# Interface mutations in a minibinder against a Methanotorris DUF473 protein

The target was a DUF473 domain-containing protein from Methanotorris, or possibly one domain of it: MRIIALAGISPHALSELIKNHIKTLNLKSADNLLALKSVDVGDFVFITSVVKDDIIPGTEGIIGRIRKISIIHQKTPPEVSEERECVVGKVQIEMIGFGTCVDIAEMEVLSPLILDVVMKSIY

The starting design was an 89-residue minibinder: SRRRRRLQRRIRRLLAGGSVPEFVEGMREVLEEAGTAEAFMSLFSEEDAKKLKRRSAALAAFIVEAEETNPELAKALLKKFNPKGEDED

A model of the two together, with the target as the first chain:
């Protein structure tokens, strides 16, 4: 299946997703925010602790389904950052199962990371 | 030691493939034979640690089990294998 990836997600966050079967992630990286802008509620995503540049065929991850998305623009206090805007993507994910990357479908600058993934098991 | 080498071979086999439940069960058995969280962690080479990171779902699932059965191991796993990552709750 062709699927958008969320990369570099901490192992602790992955463990909470497995334990509770649902979790809201707080994403701040440009790559993951771009991925959130490219998906909708009901879509599947591939979630891994491996960072984008290190993903290769054989990389394992969690297959989740998106339940909620919000992108929040927050301004830092003026004293800390002049015109900086803090962007946080909140995504609620339901755990579906485990998958393995079998190919990199798309890896481009300013584009979401798209993988070909095979589902290995439902947890 | 012969036991240590046998356990290291089992770890490498588990890292090479298999389902997440098989990984968790196999690592539980290795932990039981190693006896302590410290002994278990000492079985992983740098190459083993790299392979474990690519098995991110299996690692995360094993952390879930360790949090319930061996909290000291869960802390050791997170300390060693929880690099900088997103999710800042």
């Amino acid at each position: 299946m062709r699927i958008i990836a969320l990369a570099g997600i901490s192992p602790h966050a992955l463990s909470e997703l497995i334990k509770n079967h649902i979790k809201t992630l707080n994403l701040k990286s440009a790559d993951n925010l771009l991925a959130l802008k490219s998906v909708d509620v009901g879509d599947f995503v591939f979630i891994t602790s491996v960072v984008k540049d290190d993903i290769i065929p054989g990389t394992e991850g969690i297959i989740g389904r998106i339940r909620k998305i919000s992108i929040i623009h927050q301004k830092t206090p003026p004293e800390v950052s002049e015109e900086r805007e803090c962007v946080v993507g909140k995504v609620q994910i339901e755990m579906i199962g485990f998958g393995t990357c079998v190919d990199i479908a798309e890896m481009e600058v300013l584009s979401p990371l798209i993988l070909d993934v095979v589902m290995k098991s439902i947890y | 030691s012969r036991r240590r080498r046998r356990l290291q071979r089992r770890i490498r086999r588990l890292l090479a493939g298999g389902s997440v439940p098989e990984f968790v069960e196999g690592m539980r058995e290795v932990l039981e034979e190693a006896g302590t969280a410290e002994a278990f962690m000492s079985l992983f080479s740098e190459e083993d640690a790299k392979k474990l990171k690519r098995r991110s779902a299996a690692l995360a699932a094993f952390i879930v089990e360790a949090e319930e059965t061996n909290p000291e191991l869960a802390k050791a796993l997170l300390k060693k294998f929880n690099p900088k990552g997103e999710d800042e709750d």

In the starting model, binder residues 54 to 58 gathered around target Glu60, while binder Ala60, Ile63 and Val64, in helix 5, lay along the target helix spanning Pro11 to Lys19. Binder Leu78 and Asn82 met the beginning of that helix, and binder Val20 rested against target Phe98.

All structures and binding effects were predicted by computation, and none was measured. Each binder mutant was made from and compared with the parent, the best design up to that point.

## The Glu60 patch and the binder's tail

The p.Arg55Leu and p.Asn82Ile mutant ranked far lower than the starting design. In the parent's loops, Arg55 formed a salt bridge with target Glu60, and Asn82 lay against target Pro11. The mutant could not be placed reliably on the target. Leucine cannot preserve the charge pair, a plausible cost, although either mutation could have been responsible.

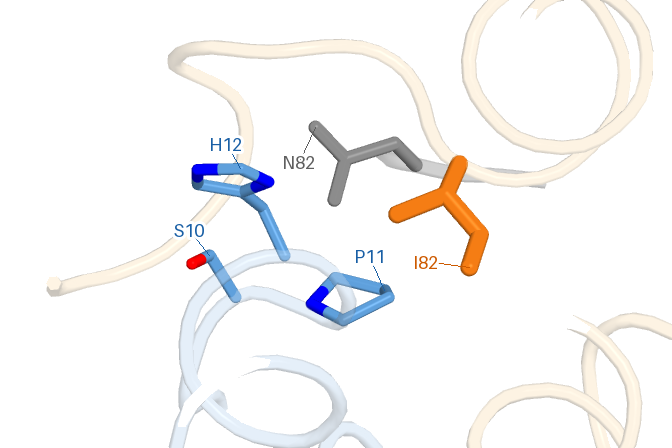
The p.Asn82Ile mutation, with the old side chain gray, the new one orange, and target Ser10, Pro11 and His12 blue. Throughout, dashed lines are the polar contacts of just the one model drawn; the text follows the consensus of the predictions, so the two can differ.

Combining p.Ala58Leu with p.Asp87Pro sent computed binding sharply down. The backbone of binder Ala58 had hydrogen-bonded to target Glu60, while Asp87, in the binder's tail, grazed target Ser10 and Asn26. No dependable complex emerged, perhaps because leucine crowded helix 5 or proline restricted the tail.

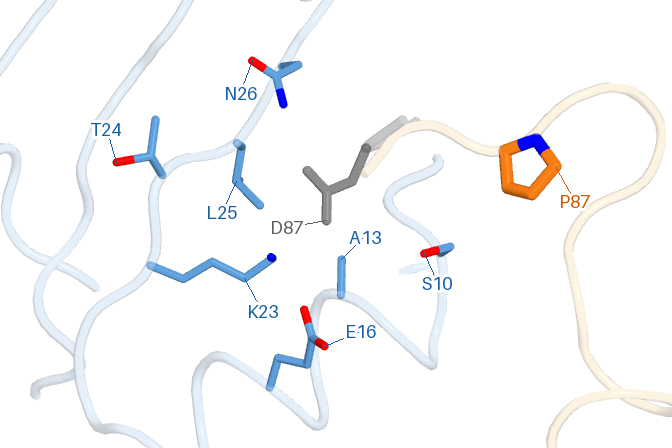
The p.Asp87Pro mutation, laid onto the parent's pose, with target Ser10, Lys23 and Asn26.

The single mutant p.Glu88Arg ranked lower. Binder Glu88 had brushed target Asn26 and Lys28, whereas arginine found no lasting partner. Reversing the charge near a lysine may have disfavored this particular placement of the tail.

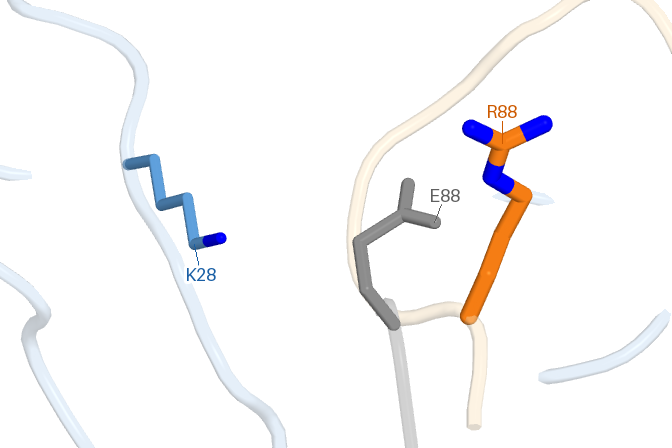
The p.Glu88Arg mutation with target Lys28.

With p.Asp89Asn, computed binding was essentially unchanged. The binder's terminal aspartate had marginal contacts with target Lys23, Thr24 and Asn26. The neutral amide hydrogen-bonded to that Asn26, and binder Leu59 met target Pro11, but these gains brought no clear advantage and the mutation was not kept.

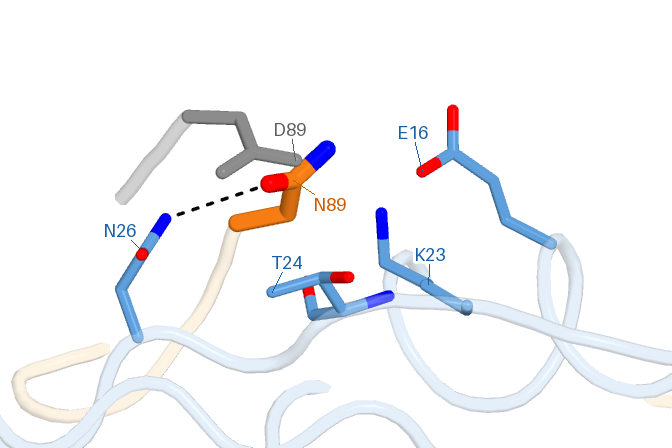
The p.Asp89Asn mutation with target Glu16, Lys23, Thr24 and Asn26.

Together, p.Phe81Val and p.Gly85Tyr were predicted to impair binding severely. Binder Phe81, in helix 6, had only skimmed target Pro11, and binder Gly85 had no regular partner, so direct contacts did little to explain why the mutant's placement became uncertain. Lost internal packing or reduced loop flexibility might have contributed.

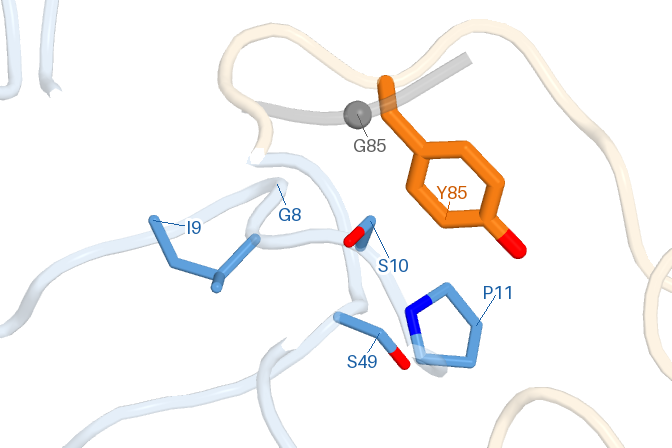
The p.Gly85Tyr mutation with target Gly8 to Pro11 and Ser49.

A mutant carrying p.Arg54Val and p.Val64Phe was expected to be a much weaker binder. Binder Arg54, in helix 4, had leaned on target Ile56 and shared a backbone hydrogen bond with target Glu60, while binder Val64 nestled among target Ser15, Ile18 and Lys19. No convincing arrangement remained. Valine's modest helix propensity and the bulk of phenylalanine were both possible causes.

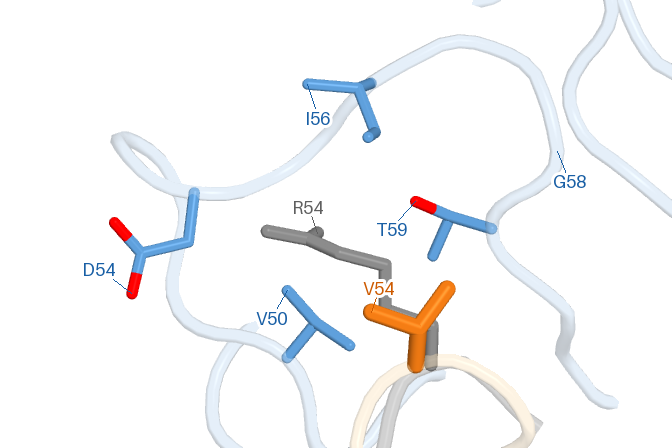
The p.Arg54Val mutation with target Val50, Asp54 and Ile56.

The pairing of p.Ala57Leu and p.Glu88Val ranked far lower. Binder Ala57 had sat against target Gly61 and Phe98, whereas binder Glu88 made only glancing contacts. Leucine may have been too long for that close fit, but the mutant gave no trustworthy complex to confirm it.

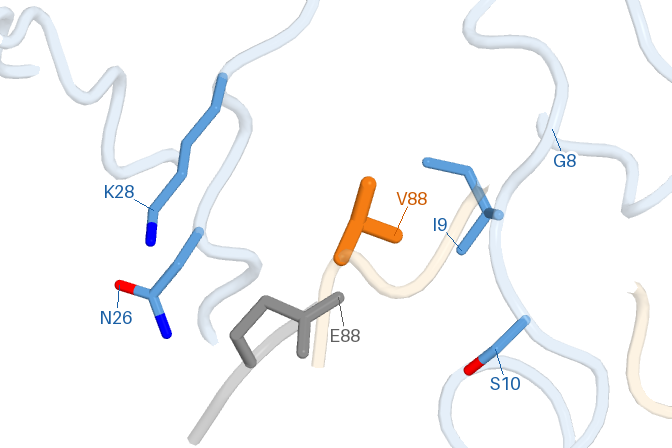
The p.Glu88Val mutation, laid onto the parent's pose, with target Ser10, Asn26 and Lys28.

When p.Lys84Glu accompanied p.Glu88Arg, computed binding went up, and this mutant became the parent. Binder position 84 had no consistent target contact before or after, while position 88 shifted its faint contacts from target Asn26 and Lys28 to Gly8, Ile9 and Ser10. Binder Ala57 gained a backbone hydrogen bond to target Glu60, and binder Leu59 reached target Pro11. Because p.Glu88Arg alone had ranked lower, p.Lys84Glu made the difference in this background, possibly by rebalancing the tail's charge.

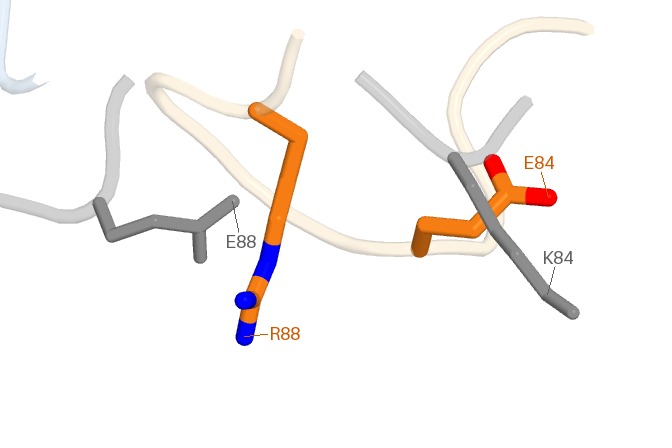
The p.Lys84Glu and p.Glu88Arg mutations, with the old binder laid onto the new pose.

## Helix 5 and its surroundings

The p.Ser56Thr mutation was predicted to impair binding greatly. Binder Ser56, at the start of helix 5, had fitted against target Ser49 and hydrogen-bonded to target Thr48 and the Glu60 backbone. Threonine retained a hydroxyl, yet the binder no longer docked convincingly, suggesting little room for an added methyl group.

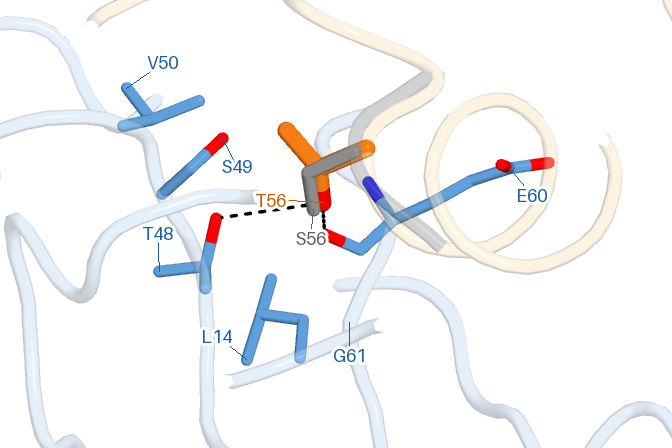
The p.Ser56Thr mutation with target Thr48, Ser49 and Glu60.

The mutant with p.Lys53Leu and p.Lys80Arg ranked higher, and both mutations were carried forward. In binder helix 4, Leu53 kept the lysine's light contacts with target Ser49 and Val50 and also grazed target Pro11. Binder position 80 engaged the target steadily in neither form. Binder Ser56 exchanged its hydrogen bond to the target's Glu60 backbone for one to the Ser49 backbone, and binder Ala57 lost its bond to Glu60. These shifts did not clearly explain the gain.

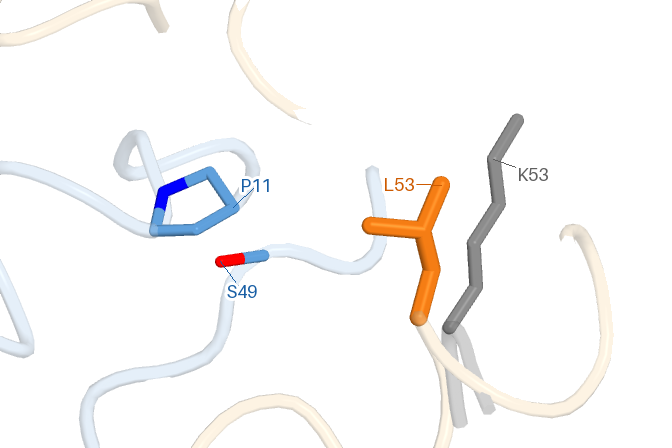
The p.Lys53Leu mutation with target Pro11 and Ser49.

Computed binding went down with p.Asn82Gly and p.Arg88Lys. In this parent, Asn82 contacted target Pro11 and hydrogen-bonded to the target's His12 backbone, while binder Arg88 shared a backbone hydrogen bond with target Ser10. Both replacements made only faint contacts. The tail had probably loosened, and a new salt bridge between binder Glu67 and target Lys19 did not compensate.

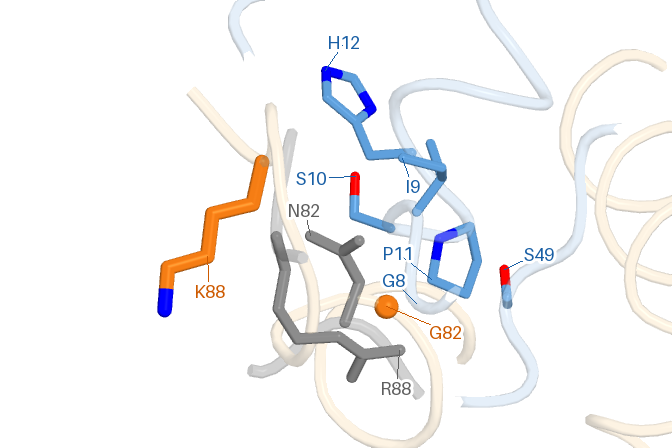
The p.Asn82Gly and p.Arg88Lys mutations with target Gly8 to His12 and Ser49.

The p.Ala57Pro mutant was expected to be a stronger binder and became the parent. Proline preserved alanine's contacts with target Glu60, Gly61 and Phe98 and added Ile62, while binder Glu86 came against target Lys28. Hydrogen bonds from binder Ser56 to target Thr48 and from binder Ala58 to target Glu60 were lost. The compact ring probably filled this largely nonpolar patch better, and proline is often well tolerated in a helix's first turn.

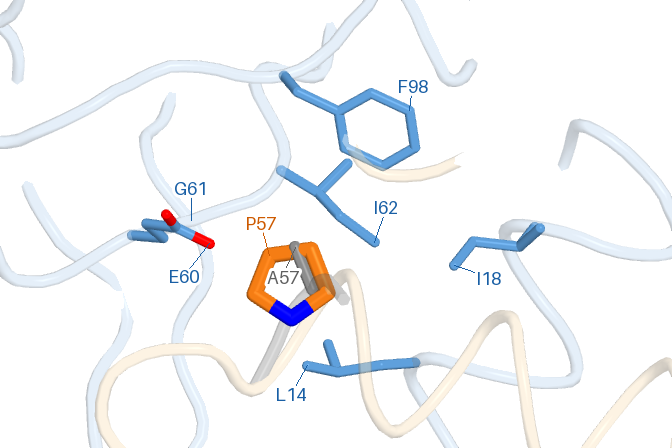
The p.Ala57Pro mutation with target Glu60, Gly61, Ile62 and Phe98.

## The target helix and the flanking contacts

Introducing p.Ile63Thr lowered computed binding. Binder Ile63 had lain against target Ser15, which the smaller, more polar threonine scarcely reached. The backbone of binder Ala60 gained a hydrogen bond to that serine, but binder Asn82 lost its bond to target His12. Nonpolar coverage appeared more useful here than a hydroxyl.

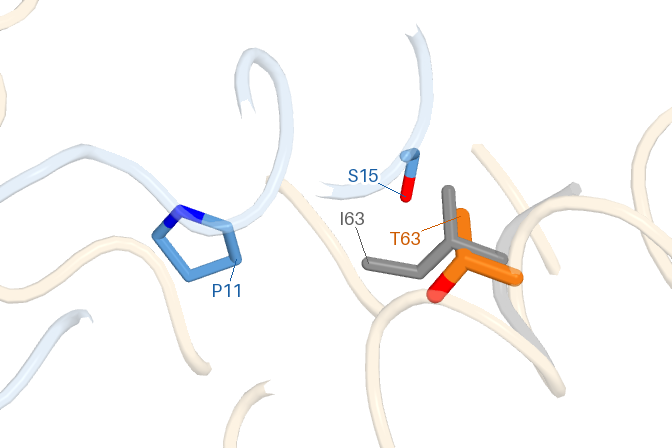
The p.Ile63Thr mutation with target Pro11 and Ser15.

The combination of p.Leu59Glu and p.Glu86Ala ranked far lower. Binder Leu59 had covered target Pro11. Binder Glu86 had made backbone hydrogen bonds with target Gly8 and Ser10, plus packing and hydrogen bonds across target Leu27 to Ser29 and Asn32. Neither replacement held a persistent contact, and the binder's bond to target His12 disappeared, although binder Leu78 reached Pro11. Charge beside a nonpolar ring or release of the tail could have contributed, but the two were not separated.

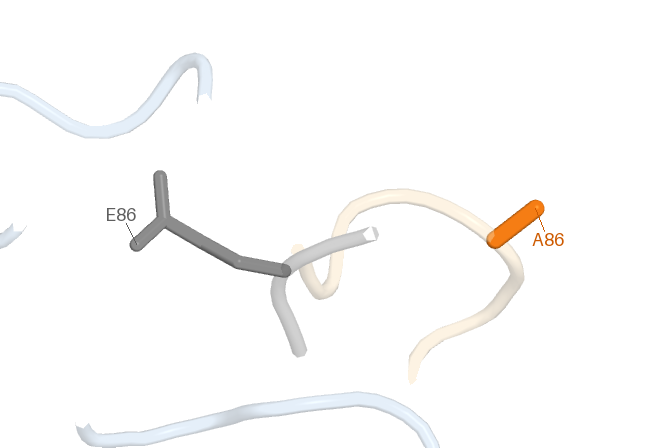
The p.Glu86Ala mutation, with the old binder laid onto the new pose.

For p.Arg55Met with p.Ala61Gln, computed binding fell steeply. Methionine gave up the salt bridge to target Glu60 and hardly reached that residue. Binder Gln61 fitted more closely against target Ile18 than alanine had, and binder Arg54 met target Val50, but the hydrogen bond to target His12 was lost. The missing charge pair was a likely cause, though strain from the larger glutamine remained possible.

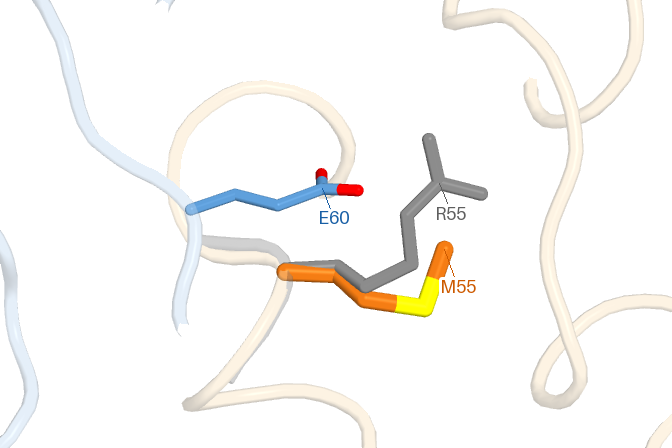
The p.Arg55Met mutation with target Glu60.

The p.Arg55His and p.Leu78Phe mutant was expected to bind much more weakly. Histidine, shorter and mostly neutral, was unlikely to reproduce arginine's salt bridge with target Glu60, and phenylalanine enlarged a helix 6 side chain already against target His12. The mutant had no reliable placement, and the blame could not be divided.

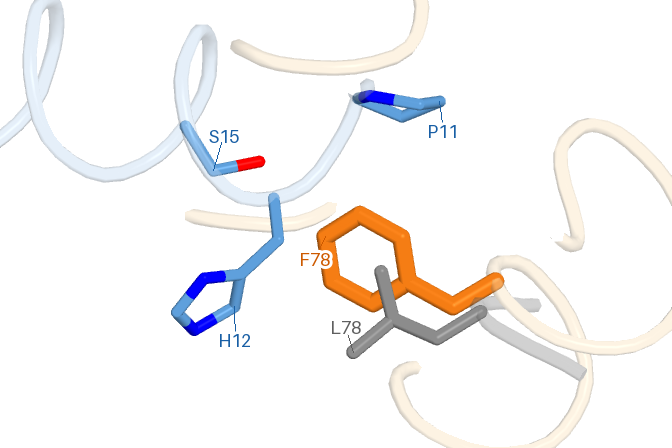
The p.Leu78Phe mutation with target Pro11, His12 and Ser15.

On its own, p.Val64Glu ranked far lower. Valine had contacted target Ser15, Ile18 and Lys19, whereas glutamate retained only Lys19 and formed no salt bridge with it. Binder Asn82, Pro83 and Glu86 also lost interactions with target His12, Pro11 and Lys28, respectively. Despite the nearby lysine, this position appeared to need nonpolar packing.

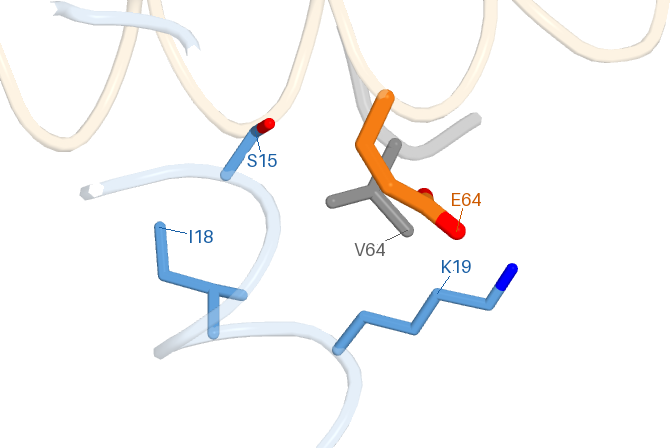
The p.Val64Glu mutation with target Ser15, Ile18 and Lys19.

Joining p.Val20Asp to p.Ser56Leu was predicted to impair binding heavily. Binder Val20, in helix 2, had touched target Phe98, and binder Ser56 had hydrogen-bonded to the target's Ser49 backbone. No credible complex was obtained. Aspartate would put a charge beside an aromatic ring, while leucine would remove a hydroxyl and crowd a position where even threonine had fared poorly.

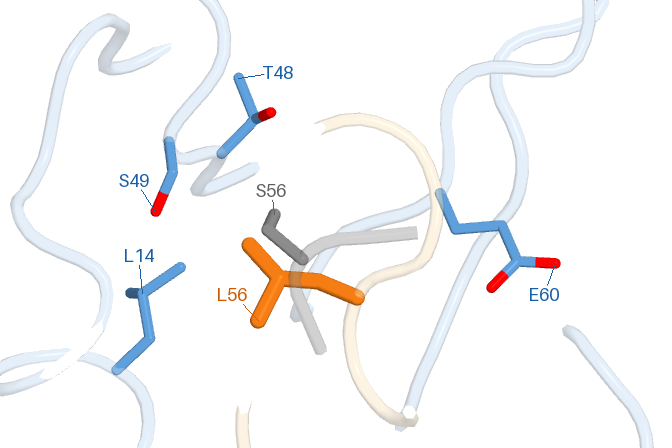
The p.Ser56Leu mutation with target Leu14, Thr48, Ser49 and Glu60.

The mutant bearing p.Arg54Lys and p.Glu86Gln ranked about level with the parent, which was retained. Lysine preserved the contact with target Ile56 and the backbone hydrogen bond to target Glu60. Glutamine lost the extensive network of binder Glu86 and merely brushed target Ser10, suggesting that the network mattered less than its size implied, unless lysine offset the loss.

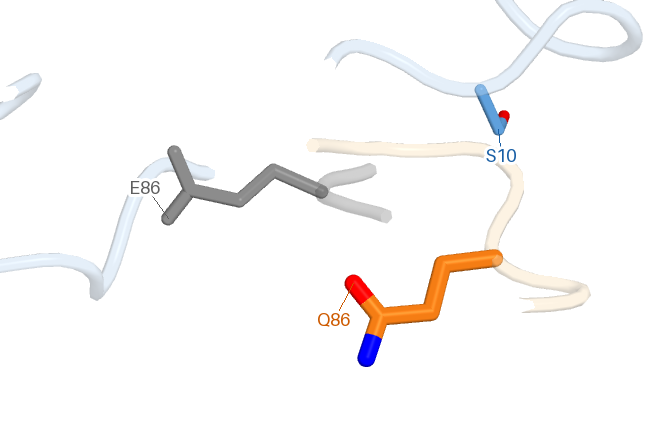
The p.Glu86Gln mutation with target Ser10, the old binder laid onto the new pose.

## The interface as a whole

The best design carried p.Lys53Leu, p.Ala57Pro, p.Lys80Arg, p.Lys84Glu and p.Glu88Arg: SRRRRRLQRRIRRLLAGGSVPEFVEGMREVLEEAGTAEAFMSLFSEEDAKKLLRRSPALAAFIVEAEETNPELAKALLKRFNPEGEDRD

It ranked far higher than the starting design, and its interface was predicted with confidence. In its tail, Asp87 formed a salt bridge with target Lys23, hydrogen-bonded to target Asn26 and lay against target Ala13 and Leu25.

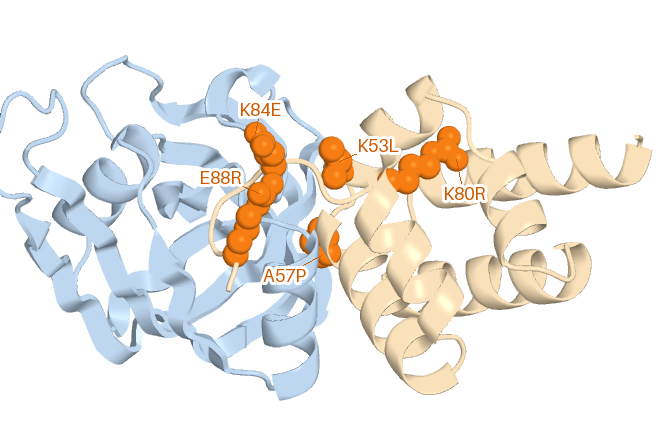
The final complex, with the target pale blue, the binder pale orange and side chains that differ from the start as orange spheres.

Around target Glu60, the predictions favored a closely fitted binder segment: arginine or lysine at 54, arginine at 55 for the salt bridge, a small serine at 56 and proline at 57. Along the target helix they favored nonpolar binder residues, most directly Ile63 and Val64, with Leu59, Ala60 and Leu78 completing that surface and Val20 covering target Phe98. In the binder's tail, they favored Arg88 only alongside Glu84 and supported keeping Asn82, whereas Glu86 appeared replaceable by glutamine. Binder Leu53 and Arg80 were favored as a pair.

The predictions argued most clearly against added bulk at binder position 56, a smaller polar residue at 63 and a negative charge at 64. Less directly, since the evidence came from double mutants, they disfavored losing Arg55, placing acids at 20 or 59, and putting large side chains at 57, 58 or 64.